Side-chain swaps in a minibinder against a bacterial RloB domain-containing protein

An arginine on a loop of the target, a bacterial RloB domain-containing protein, lies among acidic and aromatic side chains from the sheet of a 63-residue minibinder. All structures and binding outcomes here are computed predictions, and none comes from an experiment.

Target sequence: MLRRRPAYKNPKRLFVISTEGEKTEPIYFEEFHPGRDGGYRIHILRTLNGKSCPREVLERLIQYEKKARLGSNTEYWAVIDRDAWSAAELDDVSREIAKHENYHLALSNPCFELWLWLHLRHNRPFNGRQDCQRSLIREWPDFVKGDYDASKLMPMVQQACERAKELDVAPDAKWPEEQATWVYRLIERLR

Starting binder sequence: MSRTKYLFSIEVELNGKLYVAEVYQNLDDPDLLEVDVIAPGDGDSDEDLDKVVEIAEEKHRRR

That arginine is the target's Arg36, which forms salt bridges with binder Glu34 and Asp36. The binder's third strand also runs alongside the target's arginine-rich N-terminal segment. Each trial alters the incumbent, meaning the best design so far.

1. The Tyr6→Thr variant is predicted to bind less avidly than the starting design, which remains the incumbent. On the binder's first strand, Tyr6 rests against target His33, whereas with threonine the binder cannot be placed reliably. A short, branched side chain probably cannot replace the ring's reach and flat surface.

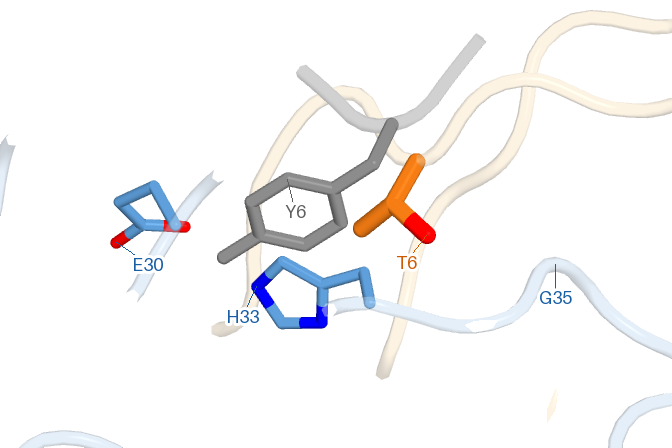
Tyr6→Thr, with the old side chain in gray, the new one in orange and target Glu30, His33 and Gly35 in blue. Only one of the repeated predictions is pictured each time, with dashes for its possible hydrogen bonds; a bond that most other predictions lack is treated as absent in the text.

2. After Gly41→Pro, the binder is expected to hold the target more tightly, and this variant becomes the incumbent. The loop glycine has no lasting partner, but proline lies against target Arg69, and binder Ile38 gains contact with target Leu70. The added contact, perhaps with a stiffer loop, may explain the gain.

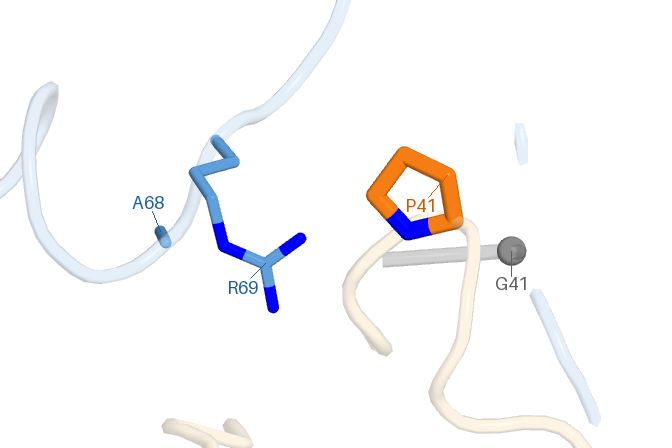
Gly41→Pro beside target Ala68 and Arg69.

3. The Asp50→Trp form performs on a par with the incumbent in the predictions and is not kept. In the binder's helix, a backbone hydrogen bond with target Arg4 gives way to ring contacts with target Arg4 and Pro6. Other changes, including a lost salt bridge between binder Asp36 and target Arg41, may offset the added surface.

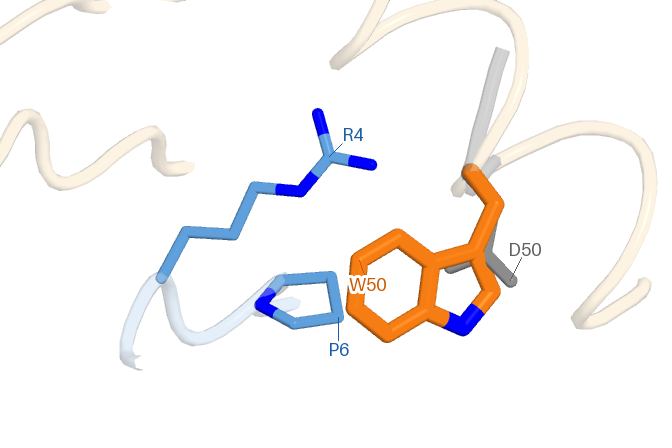
Asp50→Trp with target Arg4 and Pro6.

4. The variant with Asp42→Met and Glu57→Leu is predicted to bind more avidly and becomes the incumbent. Loop position 42 gives up its salt bridge to target Arg69 and finds no steady replacement. Helix position 57 touches target Arg4 before and after, and binder Leu32 now joins it. Leucine may suit the hydrocarbon stem of that arginine, but neither swap is tested alone.

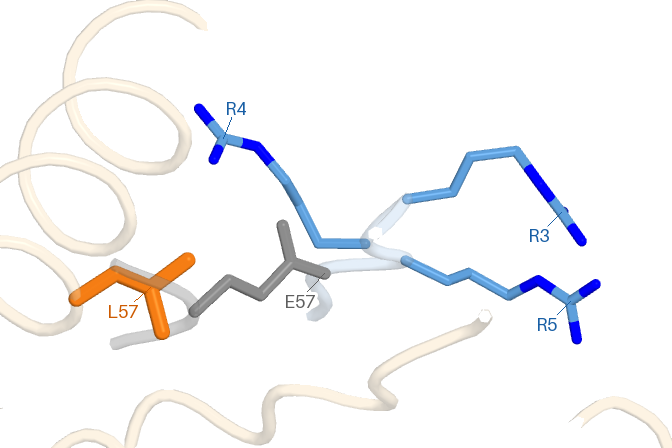
Glu57→Leu near target Arg3, Arg4 and Arg5.

5. After Lys17→Gln, Leu32→Pro, Val37→Tyr and Asp44→Pro, the modelled hold is far looser, so the incumbent stays. Gln17 trades target Arg69 for the backbone of Lys67, and Pro44 trades target Tyr8 for Arg4. On the third strand, Pro32 loses target Arg4 and Arg5, while Tyr37 loses the backbone hydrogen bonds to target Ala7 and Lys9. Disrupted strand pairing is a plausible cause, though no single swap can be blamed.

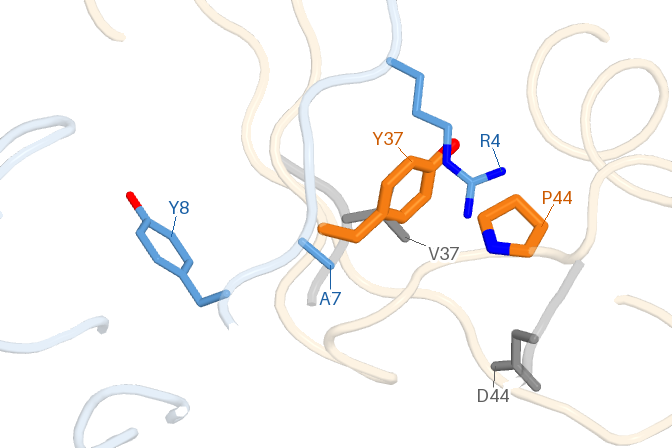
Val37→Tyr and Asp44→Pro with target Arg4, Ala7 and Tyr8.

6. The Leu49→Phe form is computed to perform far worse than the incumbent and is dropped. From the binder's helix, Leu49 nestles against target Pro6, Ala7 and Tyr8. Phenylalanine instead meets target Arg4, Arg5 and Pro6, the binder shifts, and its Asp29 and Asp31 lose their bonds to target Arg3. The ring seems to fit poorly where leucine sits.

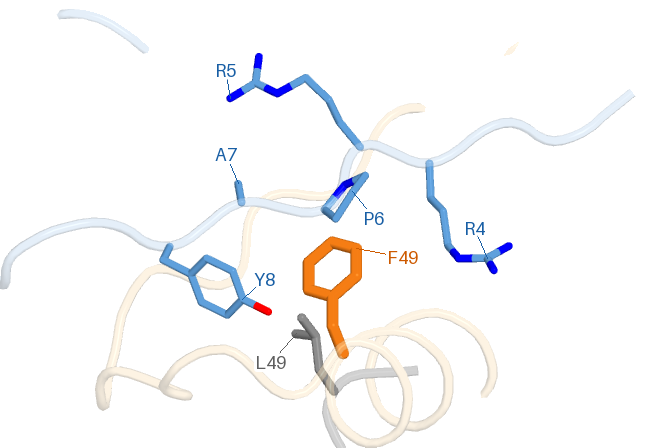
Leu49→Phe along target residues Arg4 to Tyr8.

7. The Glu22→Tyr variant is predicted to bind about as well as the incumbent, which stays. This second-strand position keeps touching target Arg41 but exchanges its salt bridge there for a hydrogen bond to the backbone of target Ile42. The two polar interactions may be of similar worth.

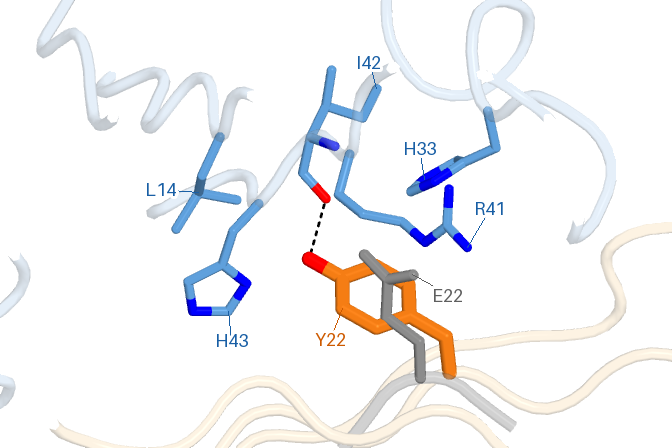
Glu22→Tyr with target Arg41, Ile42 and His43.

8. After Glu34→Gln and Asp44→Gly, the binder is expected to hold on far more loosely, and neither swap is kept. In the incumbent, Glu34 pairs with target Arg5 and Arg36, and Asp44 touches target Tyr8. The variant has no dependable bound arrangement, so its contacts cannot show whether lost charge, a more flexible loop or something else is responsible.

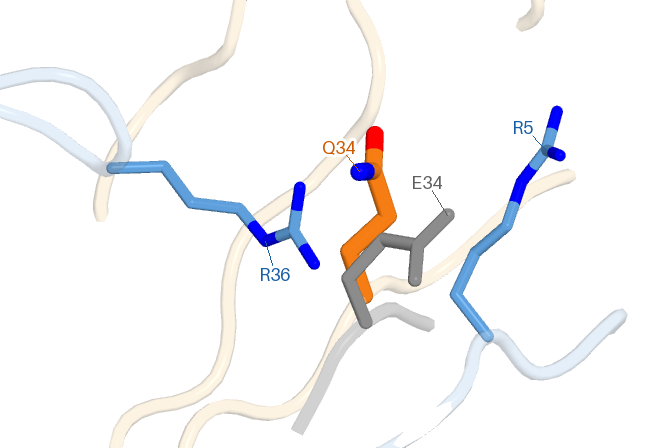
Glu34→Gln with target Arg5 and Arg36.

9. The form carrying Ala39→Gly and Leu49→Phe performs far worse in the predictions and is set aside. Loop position 39 loses its backbone pairing with target Lys9 and bonds to Tyr8 instead. Phe49 this time keeps leucine's neighbours, target Pro6 to Tyr8, so the contacts explain little. Trial 6 suggests that phenylalanine alone could account for the drop.

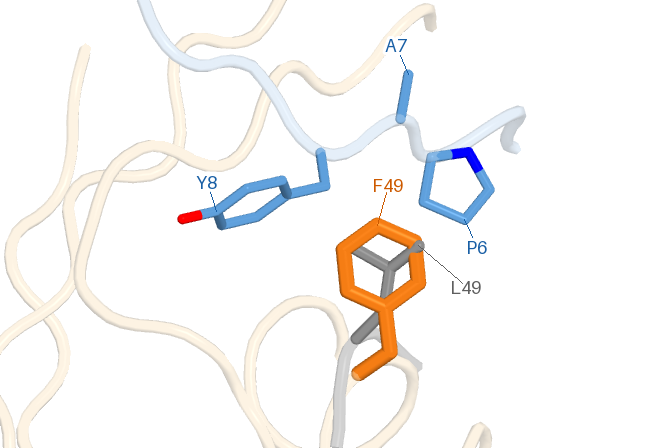
Leu49→Phe beside target Pro6, Ala7 and Tyr8.

10. The variant combining Glu22→Tyr, Pro41→Glu, Met42→Asp and Asp44→Ile is predicted to bind more avidly and becomes the incumbent. Tyr22 again reaches the backbone of target Ile42. Position 41 leaves target Asn10, pairs its backbone with target Arg69 and lies against Leu70 and Gly71. The restored Asp42 only grazes target Arg69, and Ile44 moves from target Tyr8 to Lys9. Since Tyr22 alone makes little difference, the gain probably involves the remodelled loop.

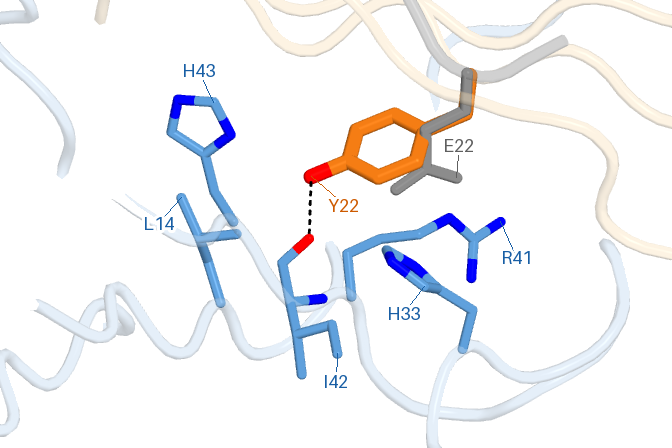
Glu22→Tyr among target Leu14, His33, Arg41, Ile42 and His43.

11. After Glu34→Trp, the modelled hold is about as tight as the incumbent's, and Glu34 stays. Tryptophan forfeits the salt bridges to target Arg5 and Arg36 but still leans on Arg36. Aromatic rings associate well with arginine, which may compensate. Lost charge at position 34 therefore looks insufficient to explain trial 8.

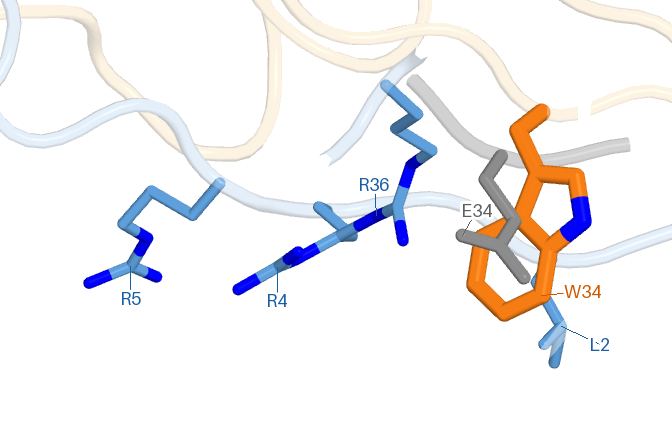
Glu34→Trp with target Leu2, Arg4, Arg5 and Arg36.

12. The form with Tyr22→Glu, Asp29→Gly, Leu33→Glu and Glu41→His is computed to perform worse and is dropped. Glu22 regains its salt bridge to target Arg41, Gly29 loses one to target Arg3, and His41 keeps the backbone bond to target Arg69 but leaves Leu70 and Gly71. Glu33 lacks leucine's backbone pairing with target Arg3 and Arg5. Weaker strand pairing may contribute, though the effects cannot be separated.

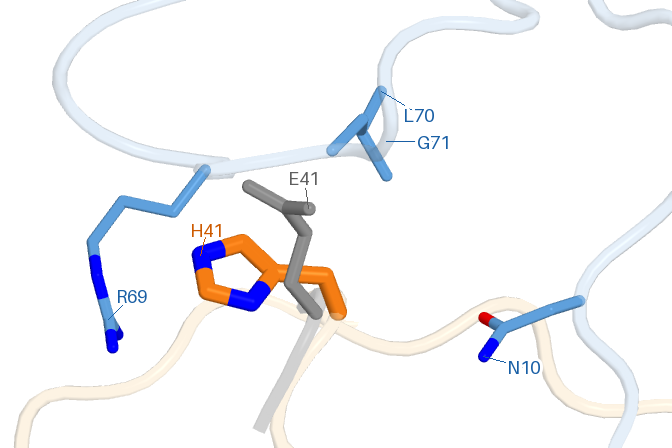
Glu41→His with target Asn10, Arg69, Leu70 and Gly71.

13. The variant with Tyr22→Asp and Asp29→Tyr is predicted to bind less avidly, leaving the incumbent in place. Asp22 forms a salt bridge with target Arg41 but seems too short to lie along it or reach Ile42. Tyr29 finds no stable partner, where aspartate pairs with target Arg3. Either loss could matter, although the Arg3 bridge also disappears in trial 11 without evident cost.

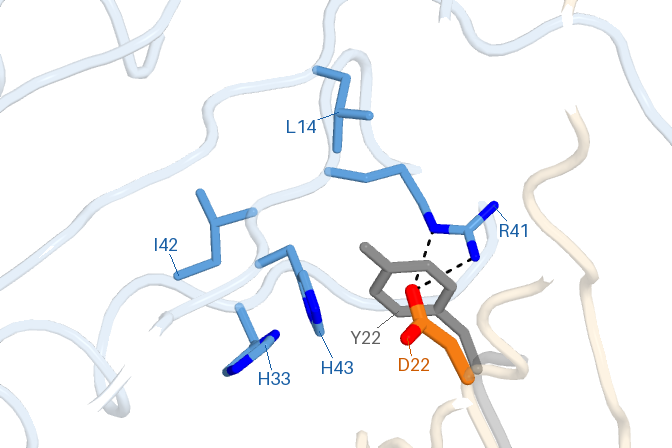
Tyr22→Asp near target Arg41, Ile42 and His43.

14. After Leu32→Ile and Leu33→Phe, the binder is expected to hold on about as tightly, and the incumbent stands. Ile32 retains target Arg3 but not Arg4 or Arg5. Phe33 merely brushes target Arg3, losing the backbone pairing and the contact with Leu2. These losses do not explain the even outcome, and they caution against blaming position 33 alone in trial 12.

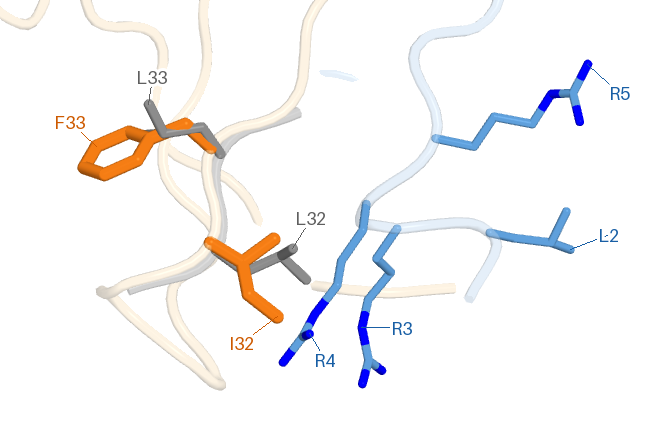
Leu32→Ile and Leu33→Phe along target residues Leu2 to Arg5.

15. The form with Tyr6→Gln and Tyr24→Lys performs far worse in the predictions and is not kept. Gln6 still touches target His33 but loses the hydrogen bond to it. On the second strand, Tyr24 covers target Gly35 and Arg36 and hydrogen-bonds to Arg41, whereas lysine brings a positive charge close to Arg41. Repulsion and the loss of both rings are plausible contributors.

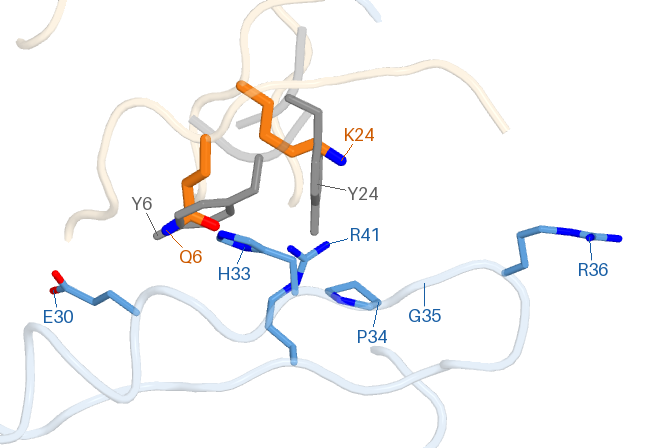
Tyr24→Lys and Tyr6→Gln with target His33, Gly35, Arg36 and Arg41.

16. The variant with Met1→Tyr and Val53→Lys is predicted to bind about as well as the incumbent, which stays. Tyr1 settles against target Arg36 and Asp37, where methionine only skims Asp37. In the helix, Lys53 loses valine's contact with target Arg4. The binder shifts, and gains in one region may balance losses in the other.

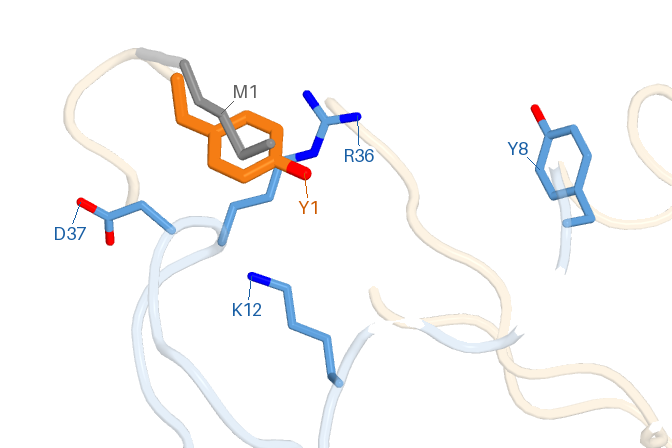
Met1→Tyr with target Arg36 and Asp37.

The best design overall is that of trial 10, predicted to bind far better than the start. It differs from the start by Glu22→Tyr, Gly41→Glu, Asp44→Ile and Glu57→Leu.

Final binder sequence: MSRTKYLFSIEVELNGKLYVAYVYQNLDDPDLLEVDVIAPEDGISDEDLDKVVEIALEKHRRR

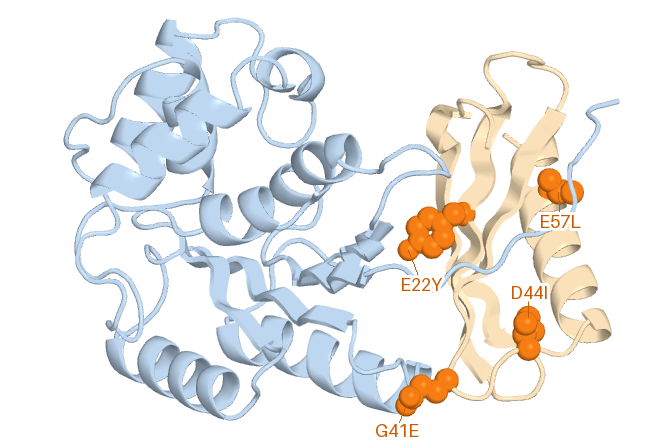
The final complex, with the target in pale blue, the binder in pale orange and side chains that differ from the start as orange spheres.

The predictions favor a binder that meets this arginine-rich site with both rings and acids. On the sheet, that means tyrosine at position 6 against target His33, and Tyr24 and Asp36 beside target Arg36 and Arg41. Binder position 22 accepts tyrosine or glutamate, and position 34 glutamate or tryptophan. Along the target's N-terminal segment, the favored design pairs its third strand with the target's backbone and presents aliphatic helix residues, including Leu49 and Leu57. Its loop reaches target Arg69 through position 41, with proline or, alongside Ile44, glutamate. The predictions disfavor threonine at binder position 6 and phenylalanine at 49. On the weaker evidence of combined swaps, they also argue against lysine at 24, aspartate at 22, and proline at 32 together with tyrosine at 37.